# Antibody recognition of a cotton B3 domain

The target was a TF-B3 domain-containing protein from Gossypium, possibly a single domain of it: MQLFVKVLTPIEVERRLILPRESLPALPRFEGSHEHGIMLQVKDDAGNLRKFRCKKRYGGGDKLVIETDWIQFVNSKKLRPDDVVAFYKDDDRVSGTLYRIEVKRRNYKLGL

The starting binder was an antibody Fv: VH: EVTLKESGPALVKPTQTLTLTCTFSGFDDDDDDDIVGWIRQPPGKALEWLANIDSLDYKAYNPSLKNRLTISKDTSKNQVVLTMTNMDPVDTATYYCARYDDNSFTVWGQGTMVTVSS VL: DIQMTQSPSSLSASVGDRVTITCLASEDIFELLAWYQQKPGKAPKLLIYAADYLYSGVPSRFSGSGSGTDYTLTISSLQPEDFATYYCQQRLFFPITFGGGTKVEIK

Here is the predicted structure of the unmutated complex.
């Protein structure tokens, strides 16, 4: 199931991924006992498993973000502004919830 | 609770430089991810995107107008400024600023009509 | 640049009619499409984002669909307040581009 498709902003390459609000129903419930956020198991295009800590951003916005783990992913994949990513949830609940991230398009305007 | 309001001159002569200010409020205090864009609409015509600016001062311009546009941000005043040089009667339009979020313009200002004539 | 071809340019309809507006992108835009409603003298309002997600406060008679290059806005039962101009918008690449608009008029 596709949760969202996103065109990365400069902020999302430099600081954090901002999850669209429409993705919330497909995520584990964010309860008060999860002060440290929720951990997502995410498979990338190369088949590597990654752990993305998803946190609620405090300070008046109800945004969900992935910070350090996201930037490590960005650096490892050499993502740039205007690259397109898609986020999916696997339907197999027997083995636990697994998410998948796909780089759908890269910005080749920068002389790749 | 997010609001944006455009301000600037209603009349501009050909060749003059237009300066428009977008004053915004209701953005989250710790939210440094906000993107503000400018869109114009000539009377009776379609919408045209002009420029975006984010909290990291990353700027994007419509390439058909890039040599005429400058966008800047004053975070201390909650303002975004658009400057457009060498105005022509064909640039007569309503100019909007809007919050850009999740690949769409979620909240718009009321717009300001700019007429370019002698 | 990604061109957005919107059709029809105008249509006349009666209250209660089902209205369908189409938007054709010049290339696959991966559902990165928004729909706006604009009434005369007013700023546009977001209706649909990400091709099929209803924006907060928008009546459920509005729906979006499509994938790839072909996208549709549907109003299931047209109301008097729905007579307006509708625009689609893509943001796969800059520049952000809008369709030419569809004016929905009373018959």
């Amino acid at each position: 199931m596709q949760l969202f498709v996103k065109v990365l902003t400069p902020i999302e390459v430099e600081r954090r991924l901002i999850l669209p609000r429409e993705s919330l129903p497909a995520l584990p419930r964010f309860e008060g006992s999860h002060e440290h956020g929720i951990m997502l198991q995410v498979k990338d295009d190369a088949g590597n498993l990654r752990k993305f800590r998803c946190k609620k951003r405090y300070g008046g916005g109800d945004k969900l973000v992935i910070e350090t783990d996201w930037i490590q992913f960005v650096n490892s994949k050499k993502l740039r502004p205007d690259d397109v990513v898609a986020f999916y949830k696997d339907d197999d609940r027997v083995s636990g919830t697994l998410y998948r991230i796909e780089v759908k398009r890269r910005n080749y305007k920068l002389g790749l | 609770e997010v609001t944006l309001k455009e301000s600037g001159p209603a009349l501009v002569k050909p060749t003059q430089t237009l300066t428009l200010t977008c004053t915004f409020s209701g953005f989250d205090d710790d939210d440094d991810d906000d993107i503000v864009g400018w869109i114009r609409q000539p009377p009776g015509k379609a919408l045209e995107w002009l420029a975006n600016i984010d909290s990291l001062d990353y700027k994007a311009y419509n390439p058909s107008l890039k040599n005429r546009l400058t966008i800047s941000k004053d975070t201390s005043k909650n303002q975004v400024v658009l400057t457009m040089t060498n105005m022509d009667p064909v640039d007569t339009a309503t100019y909007y600023c809007a919050r850009y979020d999740d690949n769409s313009f979620t909240v718009w200002g009321q717009g300001t009509m700019v007429t370019v004539s002698s | 640049d990604i061109q957005m071809t919107q059709s029809p340019s105008s249509l006349s309809a009666s209250v209660g009619d089902r209205v369908t507006i189409t938007c054709l992108a010049s290339e696959d835009i991966f559902e990165l499409l928004a729909w706006y409603q604009q009434k005369p003298g007013k700023a546009p309002k977001l209706l649909i984002y990400a091709a099929d997600y209803l924006y907060s406060g928008v009546p459920s008679r509005f729906s979006g669909s499509g994938s790839g290059t072909d996208y549709t806005l549907t109003i299931s039962s047209l109301q008097p307040e729905d007579f307006a101009t509708y625009y689609c918008q893509q943001r796969l690449f800059f520049p952000i581009t809008f369709g030419g608009g569809t004016k929905v008029e009373i018959k």

The site combined a nonpolar patch at target Pro10 and Ile11, a strand bearing Val5 and Val7, and many charged residues. Heavy-chain aspartates met the target's Lys6, Arg16, Arg57 and Lys63, while the light chain reached its Glu22, Asp82 and Arg105.

Binder residues are labelled heavy or light, and unlabelled residues belong to the target. Numbering is sequential along each chain. All structures and binding effects came from computation rather than experiment.

## Round 1: heavy D30Y

Heavy D30Y, in CDR-H1, ranked level with the start. The aspartate had made a backbone hydrogen bond to Arg57, whereas the tyrosine lay against Arg57 and Tyr58, apparently an even trade. The starting sequence remained the working design.

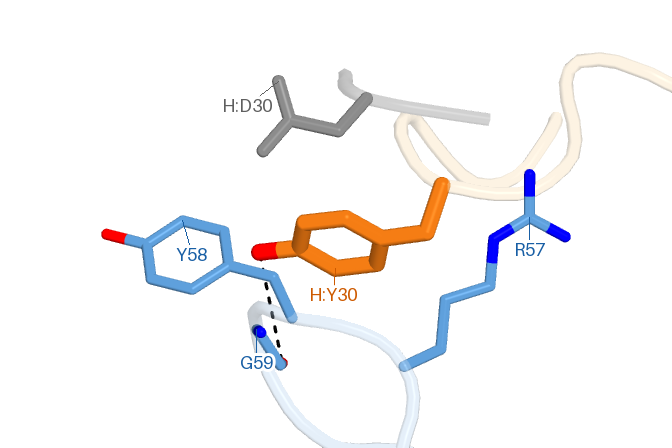
Heavy D30Y, with the old side chain gray, the new one orange, and target Arg57, Tyr58 and Gly59 blue. In every panel, a dashed line is a polar contact in that particular model; the text goes by what most predictions agree on, which may be fewer bonds.

## Round 2: heavy D31E and light E27Y

Heavy D31E with light E27Y was predicted to be tolerated, without gain. Heavy residue 31 switched its salt bridge from Lys63 to Arg57, and heavy Asp101 took up Lys63. Light residue 27 lost its bridge to Arg105. Neither mutation was kept.

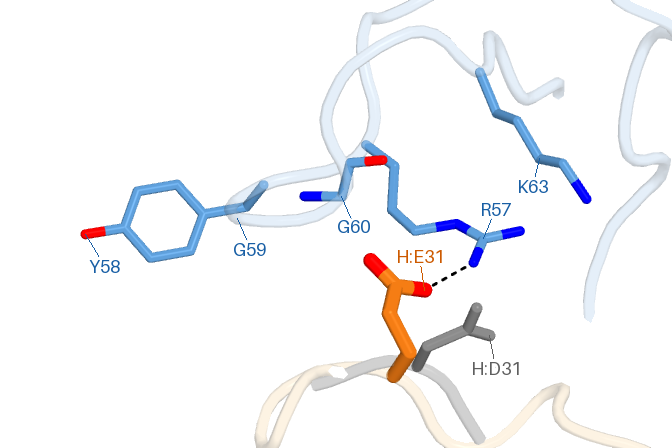
Heavy D31E near target Arg57 and Lys63.

## Round 3: heavy D54I and light L32R

Heavy D54I and light L32R ranked far lower and were discarded. Heavy Asp54 had only grazed Pro10, but light Leu32 had covered Val5 and Val7. The mutant could not be placed reliably on the target. Forcing a charge against two valines was a plausible cause, though neither mutation was tested alone.

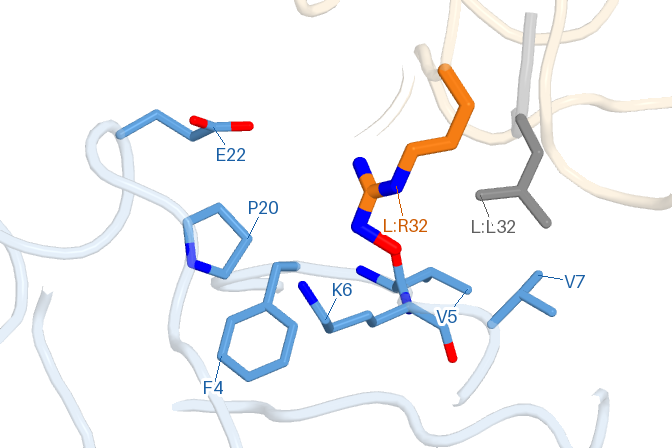
Light L32R near target Val5 and Val7.

## Round 4: heavy A60R

With heavy A60R, computed binding went up. The CDR-H2 alanine had made no lasting contact, while the longer arginine reached Asp82 to form a salt bridge, the likely source of the gain. Bridges also appeared from heavy Asp101 to Lys63 and from heavy Asp102 to Arg21. This became the working design.

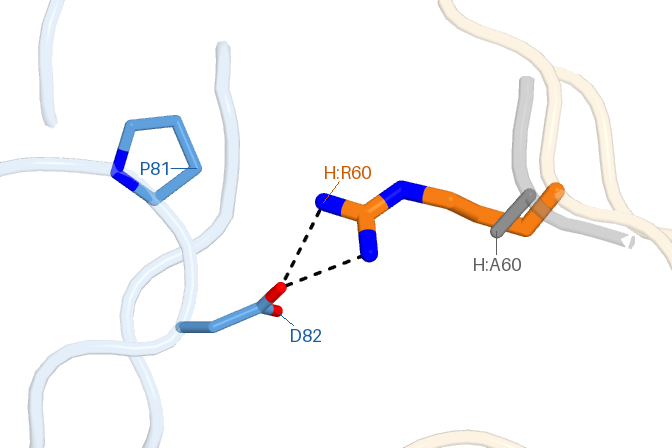
Heavy A60R beside target Pro81 and Asp82.

## Round 5: heavy D102Y and N103F

The CDR-H3 pair heavy D102Y and N103F was computed to be unfavorable and was dropped. Heavy Tyr102 rested against Lys6 and Pro20 but could not replace the aspartate's salt bridges to Lys6 and Arg21. Heavy Phe103 made little contact, and the binder shifted. Lost charge pairing probably contributed.

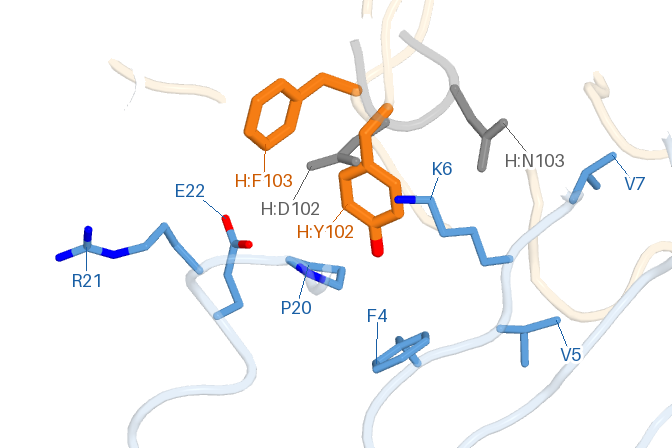
Heavy D102Y and N103F near target Lys6, Pro20, Arg21 and Glu22.

## Round 6: heavy D28S and light F93H

Heavy D28S plus light F93H left the ranking essentially unchanged. Heavy residue 28 stayed at the fringe, near Gly59. Light His93 preserved the contact with Arg105 and added a hydrogen bond to it, but gave up Asn107. The working design stood.

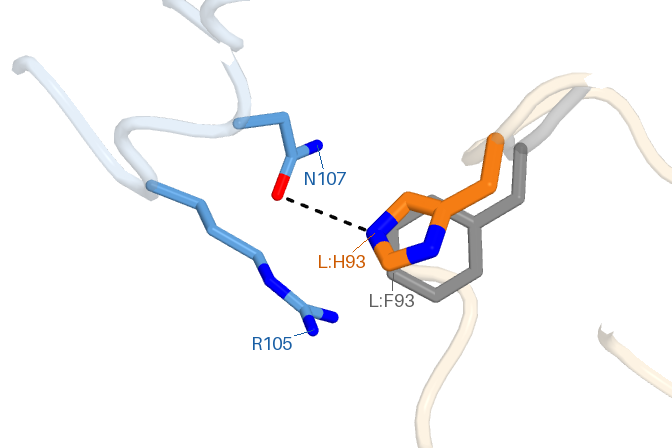
Light F93H with target Arg105 and Asn107.

## Round 7: heavy S55A and light R91S

Heavy S55A and light R91S were predicted to be tolerated, but were not adopted. Heavy residue 55 brushed Ile11 in either form. Light Ser91 lost the arginine's salt bridge to Asp82, perhaps affordable because heavy Arg60 also paired with that carboxylate.

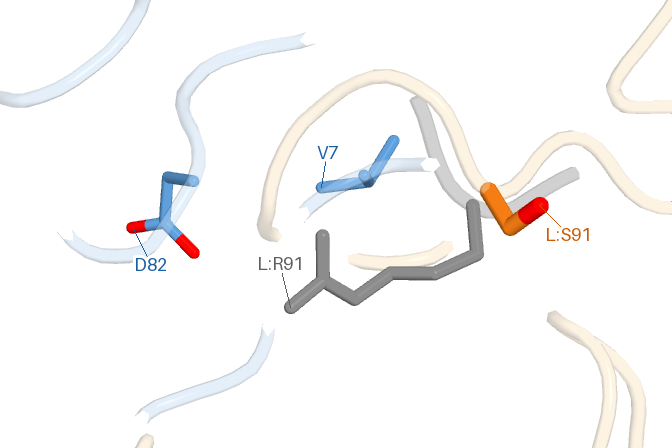
Light R91S near target Val7 and Asp82.

## Round 8: heavy D101H

Computed binding held steady with heavy D101H. Salt bridges to Arg21 and Lys63 disappeared, and the histidine found no stable partner. Ion pairs can contribute little once the cost of shedding water is paid, which may have applied here. The aspartate was retained.

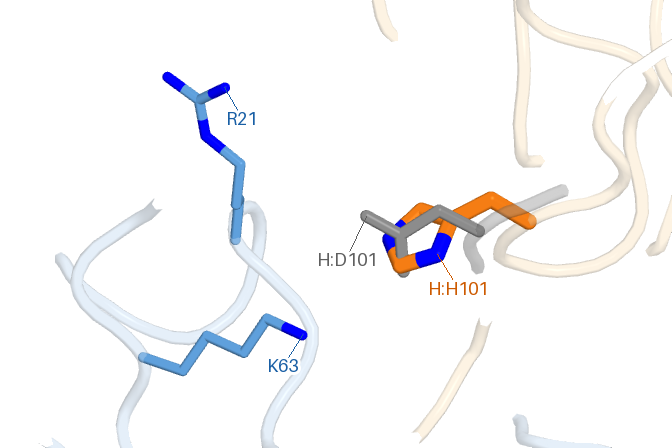
Heavy D101H with target Arg21 and Lys63.

## Round 9: heavy D33V and light F30Y

Together, heavy D33V and light F30Y were expected neither to help nor to hurt. Heavy residue 33 moved from Ile11 and Ile18 to Lys63, while light residue 30 held on to Lys104 but released Arg105. Both mutations were set aside.

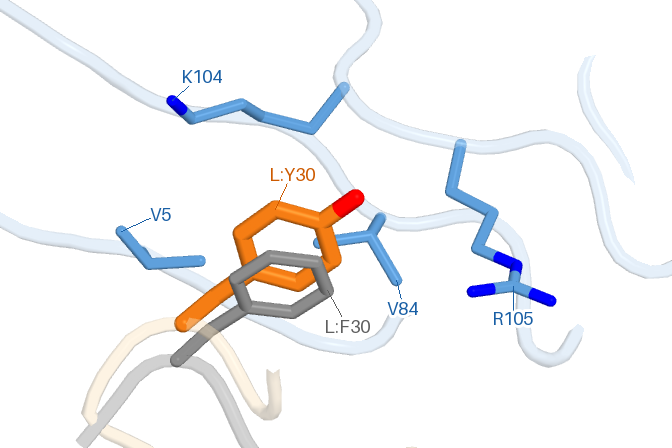
Light F30Y beside target Lys104 and Arg105.

## Round 10: heavy D28S and D33N

Heavy D28S with D33N ranked alongside the working design and did not replace it. Heavy Ser28 gained a hydrogen bond to the Gly59 backbone and closer contact with Gly60. Heavy Asn33 left Ile11 and Ile18, so gains and losses may have cancelled.

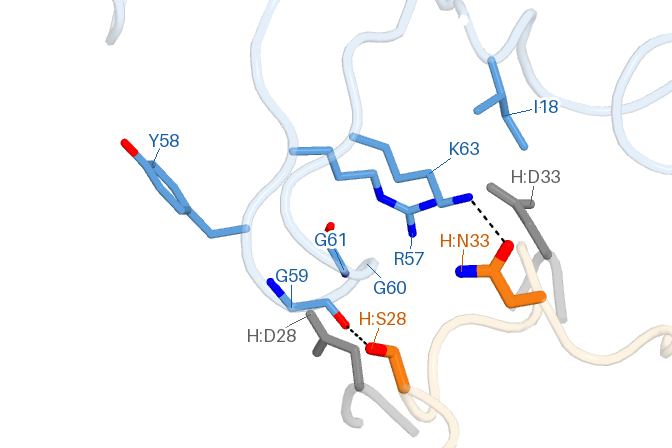
Heavy D28S and D33N near target Ile18, Gly59, Gly60 and Lys63.

## Round 11: heavy L56W and light F30I

Heavy L56W combined with light F30I was predicted to be damaging. Heavy Trp56 kept Ile11 and Glu14 but exchanged Pro10 for Arg15, and light Ile30 exchanged Arg105 for Val5. The bulky indole may have fitted the patch less well than leucine, although either mutation could have been responsible. Neither was kept.

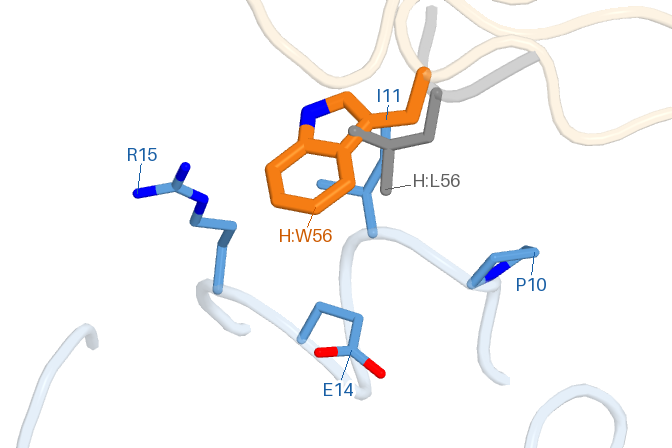
Heavy L56W with target Pro10, Ile11, Glu14 and Arg15.

## Round 12: heavy D30Y and light E31N

Heavy D30Y with light E31N ranked higher, and both entered the working design. Heavy residue 30 lost its backbone hydrogen bond and only skimmed Arg57, while light residue 31 lost a faint contact with Gln2. These contacts did not explain the gain. Heavy D30Y had been neutral in round 1, but on a different background, so light E31N could not take sole credit.

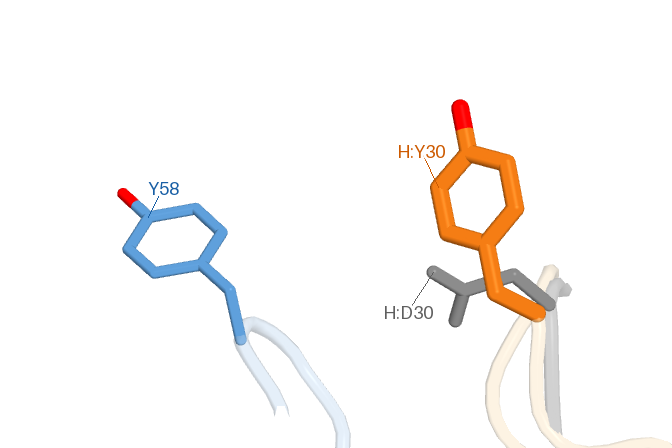
Heavy D30Y near target Tyr58.

## Round 13: heavy D28N and D31W

Heavy D28N and D31W made little difference to computed binding and were not carried forward. Heavy Asn28 loosened its hold on Gly59 and Gly60, and heavy Trp31 forfeited a salt bridge to Arg57. These CDR-H1 contacts appeared dispensable.

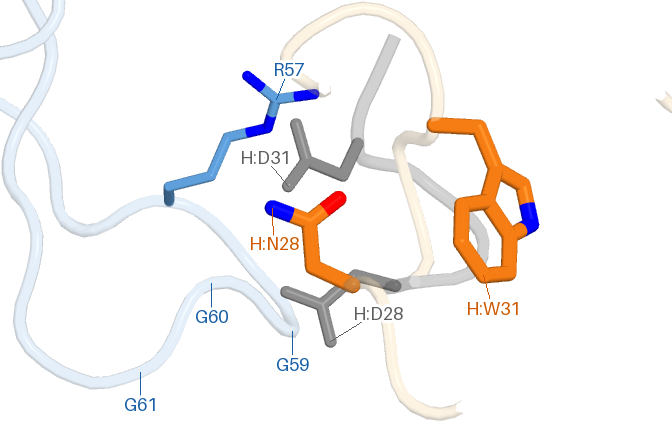
Heavy D28N and D31W near target Arg57, Gly59 and Gly60.

## Round 14: heavy D33N and D54A

Heavy D33N with D54A was computed to be favorable and became the working design. Heavy Asn33 stayed against Ile11 and Ile18 and added a hydrogen bond to Thr9, while heavy Ala54 maintained contact with Pro10. Heavy Asp32 and heavy Ser55 also settled against Ile11. Removing two carboxylates beside a nonpolar patch plausibly made it easier to bury. Heavy D33N had brought no gain in its round 10 pairing, so the credit stayed with this combination.

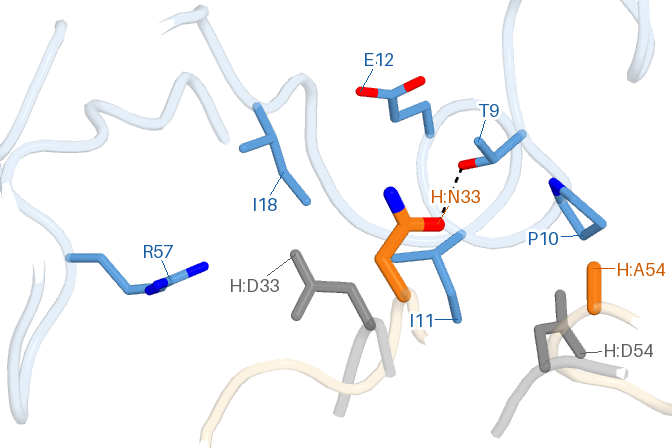
Heavy D33N and D54A with target Thr9, Pro10, Ile11 and Ile18.

## Round 15: heavy Y30H

Heavy Y30H was predicted to be neutral. The tyrosine's contact with Gly59 gave way to a backbone hydrogen bond to Arg57, like that of the original aspartate. The position seemed permissive, and tyrosine stayed.

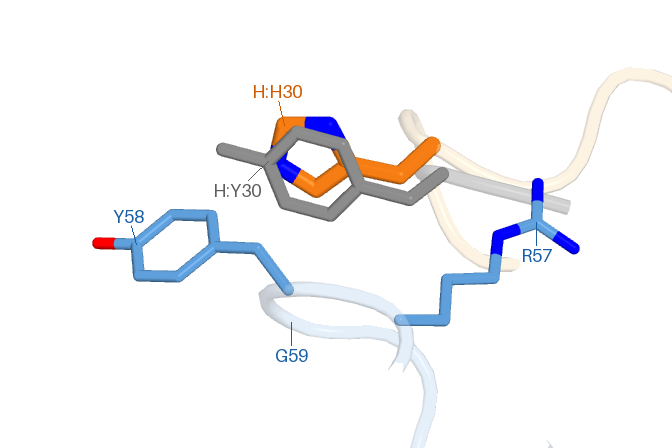
Heavy Y30H beside target Arg57, Tyr58 and Gly59.

## Round 16: heavy S55Y and light Y53D

With heavy S55Y and light Y53D, computed binding went down sharply. Light Tyr53 had lain against Glu22, and its replacement put two negative charges together. Heavy Tyr55 gained a hydrogen bond to Arg15, but the binder shifted and heavy Leu56 lost Pro10 and Ile11. Repulsion, crowding or both could account for the result, and the pair was rejected.

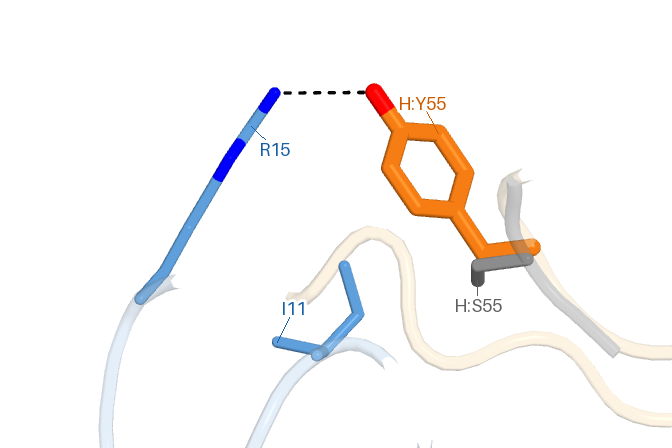
Heavy S55Y with target Ile11 and Arg15.

## Round 17: heavy Y58E

Heavy Y58E ranked lower and was not kept. The tyrosine had spanned Pro10, Pro81, Asp82 and Tyr108, hydrogen bonding to Asp82. Glutamate preserved only the Pro10 contact and brought a like charge near Asp82. This single mutation suggested that the spot favored a broad, uncharged side chain.

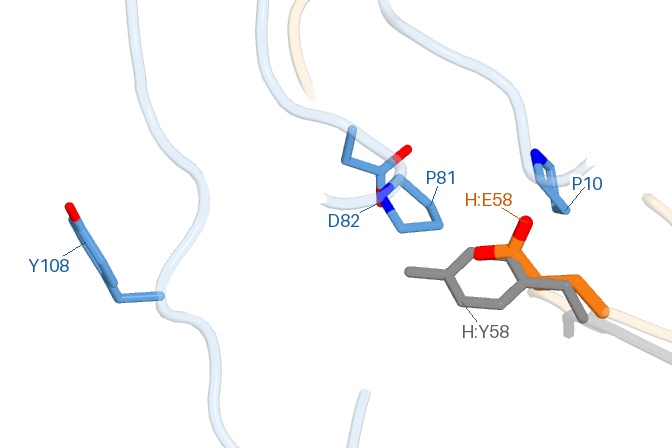
Heavy Y58E among target Pro10, Pro81, Asp82 and Tyr108.

## Round 18: heavy Y58I and D102M

Heavy Y58I with D102M was expected to hurt severely, so the working design stood. Heavy Ile58 reached only Pro10, and heavy Met102 lost the salt bridges to Lys6 and Lys63 without finding another partner. Both losses probably mattered, but their shares were not separated.

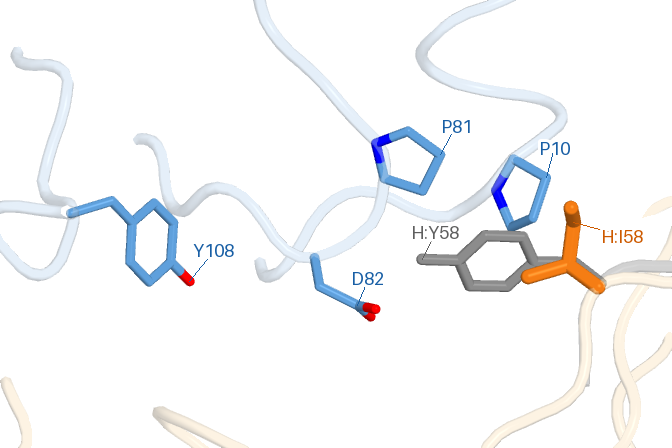
Heavy Y58I among target Pro10, Pro81, Asp82 and Tyr108.

## The final design: heavy D30Y, D33N, D54A, A60R and light E31N

The best design came from round 14 and ranked far higher than the start, with a confidently predicted interface: VH: EVTLKESGPALVKPTQTLTLTCTFSGFDDYDDNDIVGWIRQPPGKALEWLANIASLDYKRYNPSLKNRLTISKDTSKNQVVLTMTNMDPVDTATYYCARYDDNSFTVWGQGTMVTVSS VL: DIQMTQSPSSLSASVGDRVTITCLASEDIFNLLAWYQQKPGKAPKLLIYAADYLYSGVPSRFSGSGSGTDYTLTISSLQPEDFATYYCQQRLFFPITFGGGTKVEIK

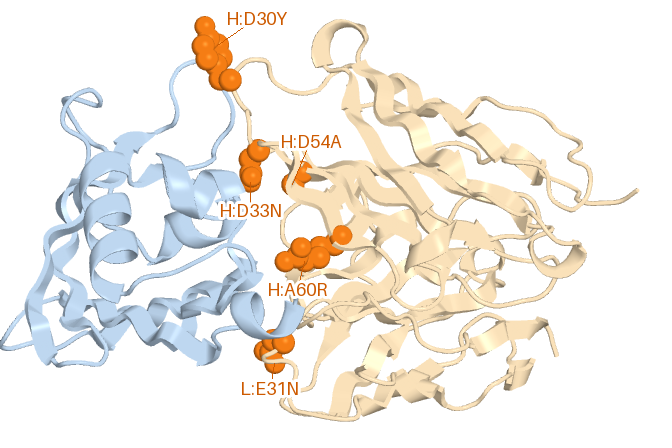
The final complex, with the target pale blue, the binder pale orange and the mutated side chains as orange spheres.

## What the target favored

The predictions favored compact, uncharged side chains around target Thr9, Pro10 and Ile11, supplied by heavy Asn33, Ala54, Ser55 and Leu56. Near target Asp82, they favored the aromatic ring and hydroxyl of heavy Tyr58 and the positive charge of heavy Arg60. Those two preferences had the clearest support, each from a single mutation.

Paired mutations suggested keeping an acid at heavy position 102 for target Lys6 and nearby basic residues, a nonpolar side chain at light position 32 for target Val5 and Val7, and tyrosine at light position 53 beside target Glu22. Heavy positions 28, 30, 31 and 101 accepted substitutions, even when salt bridges were lost.

The predictions argued against acids near target Asp82 or Glu22, charge against the valine strand, and bulky aromatics at heavy positions 55 and 56, although only the Asp82 case was tested in isolation.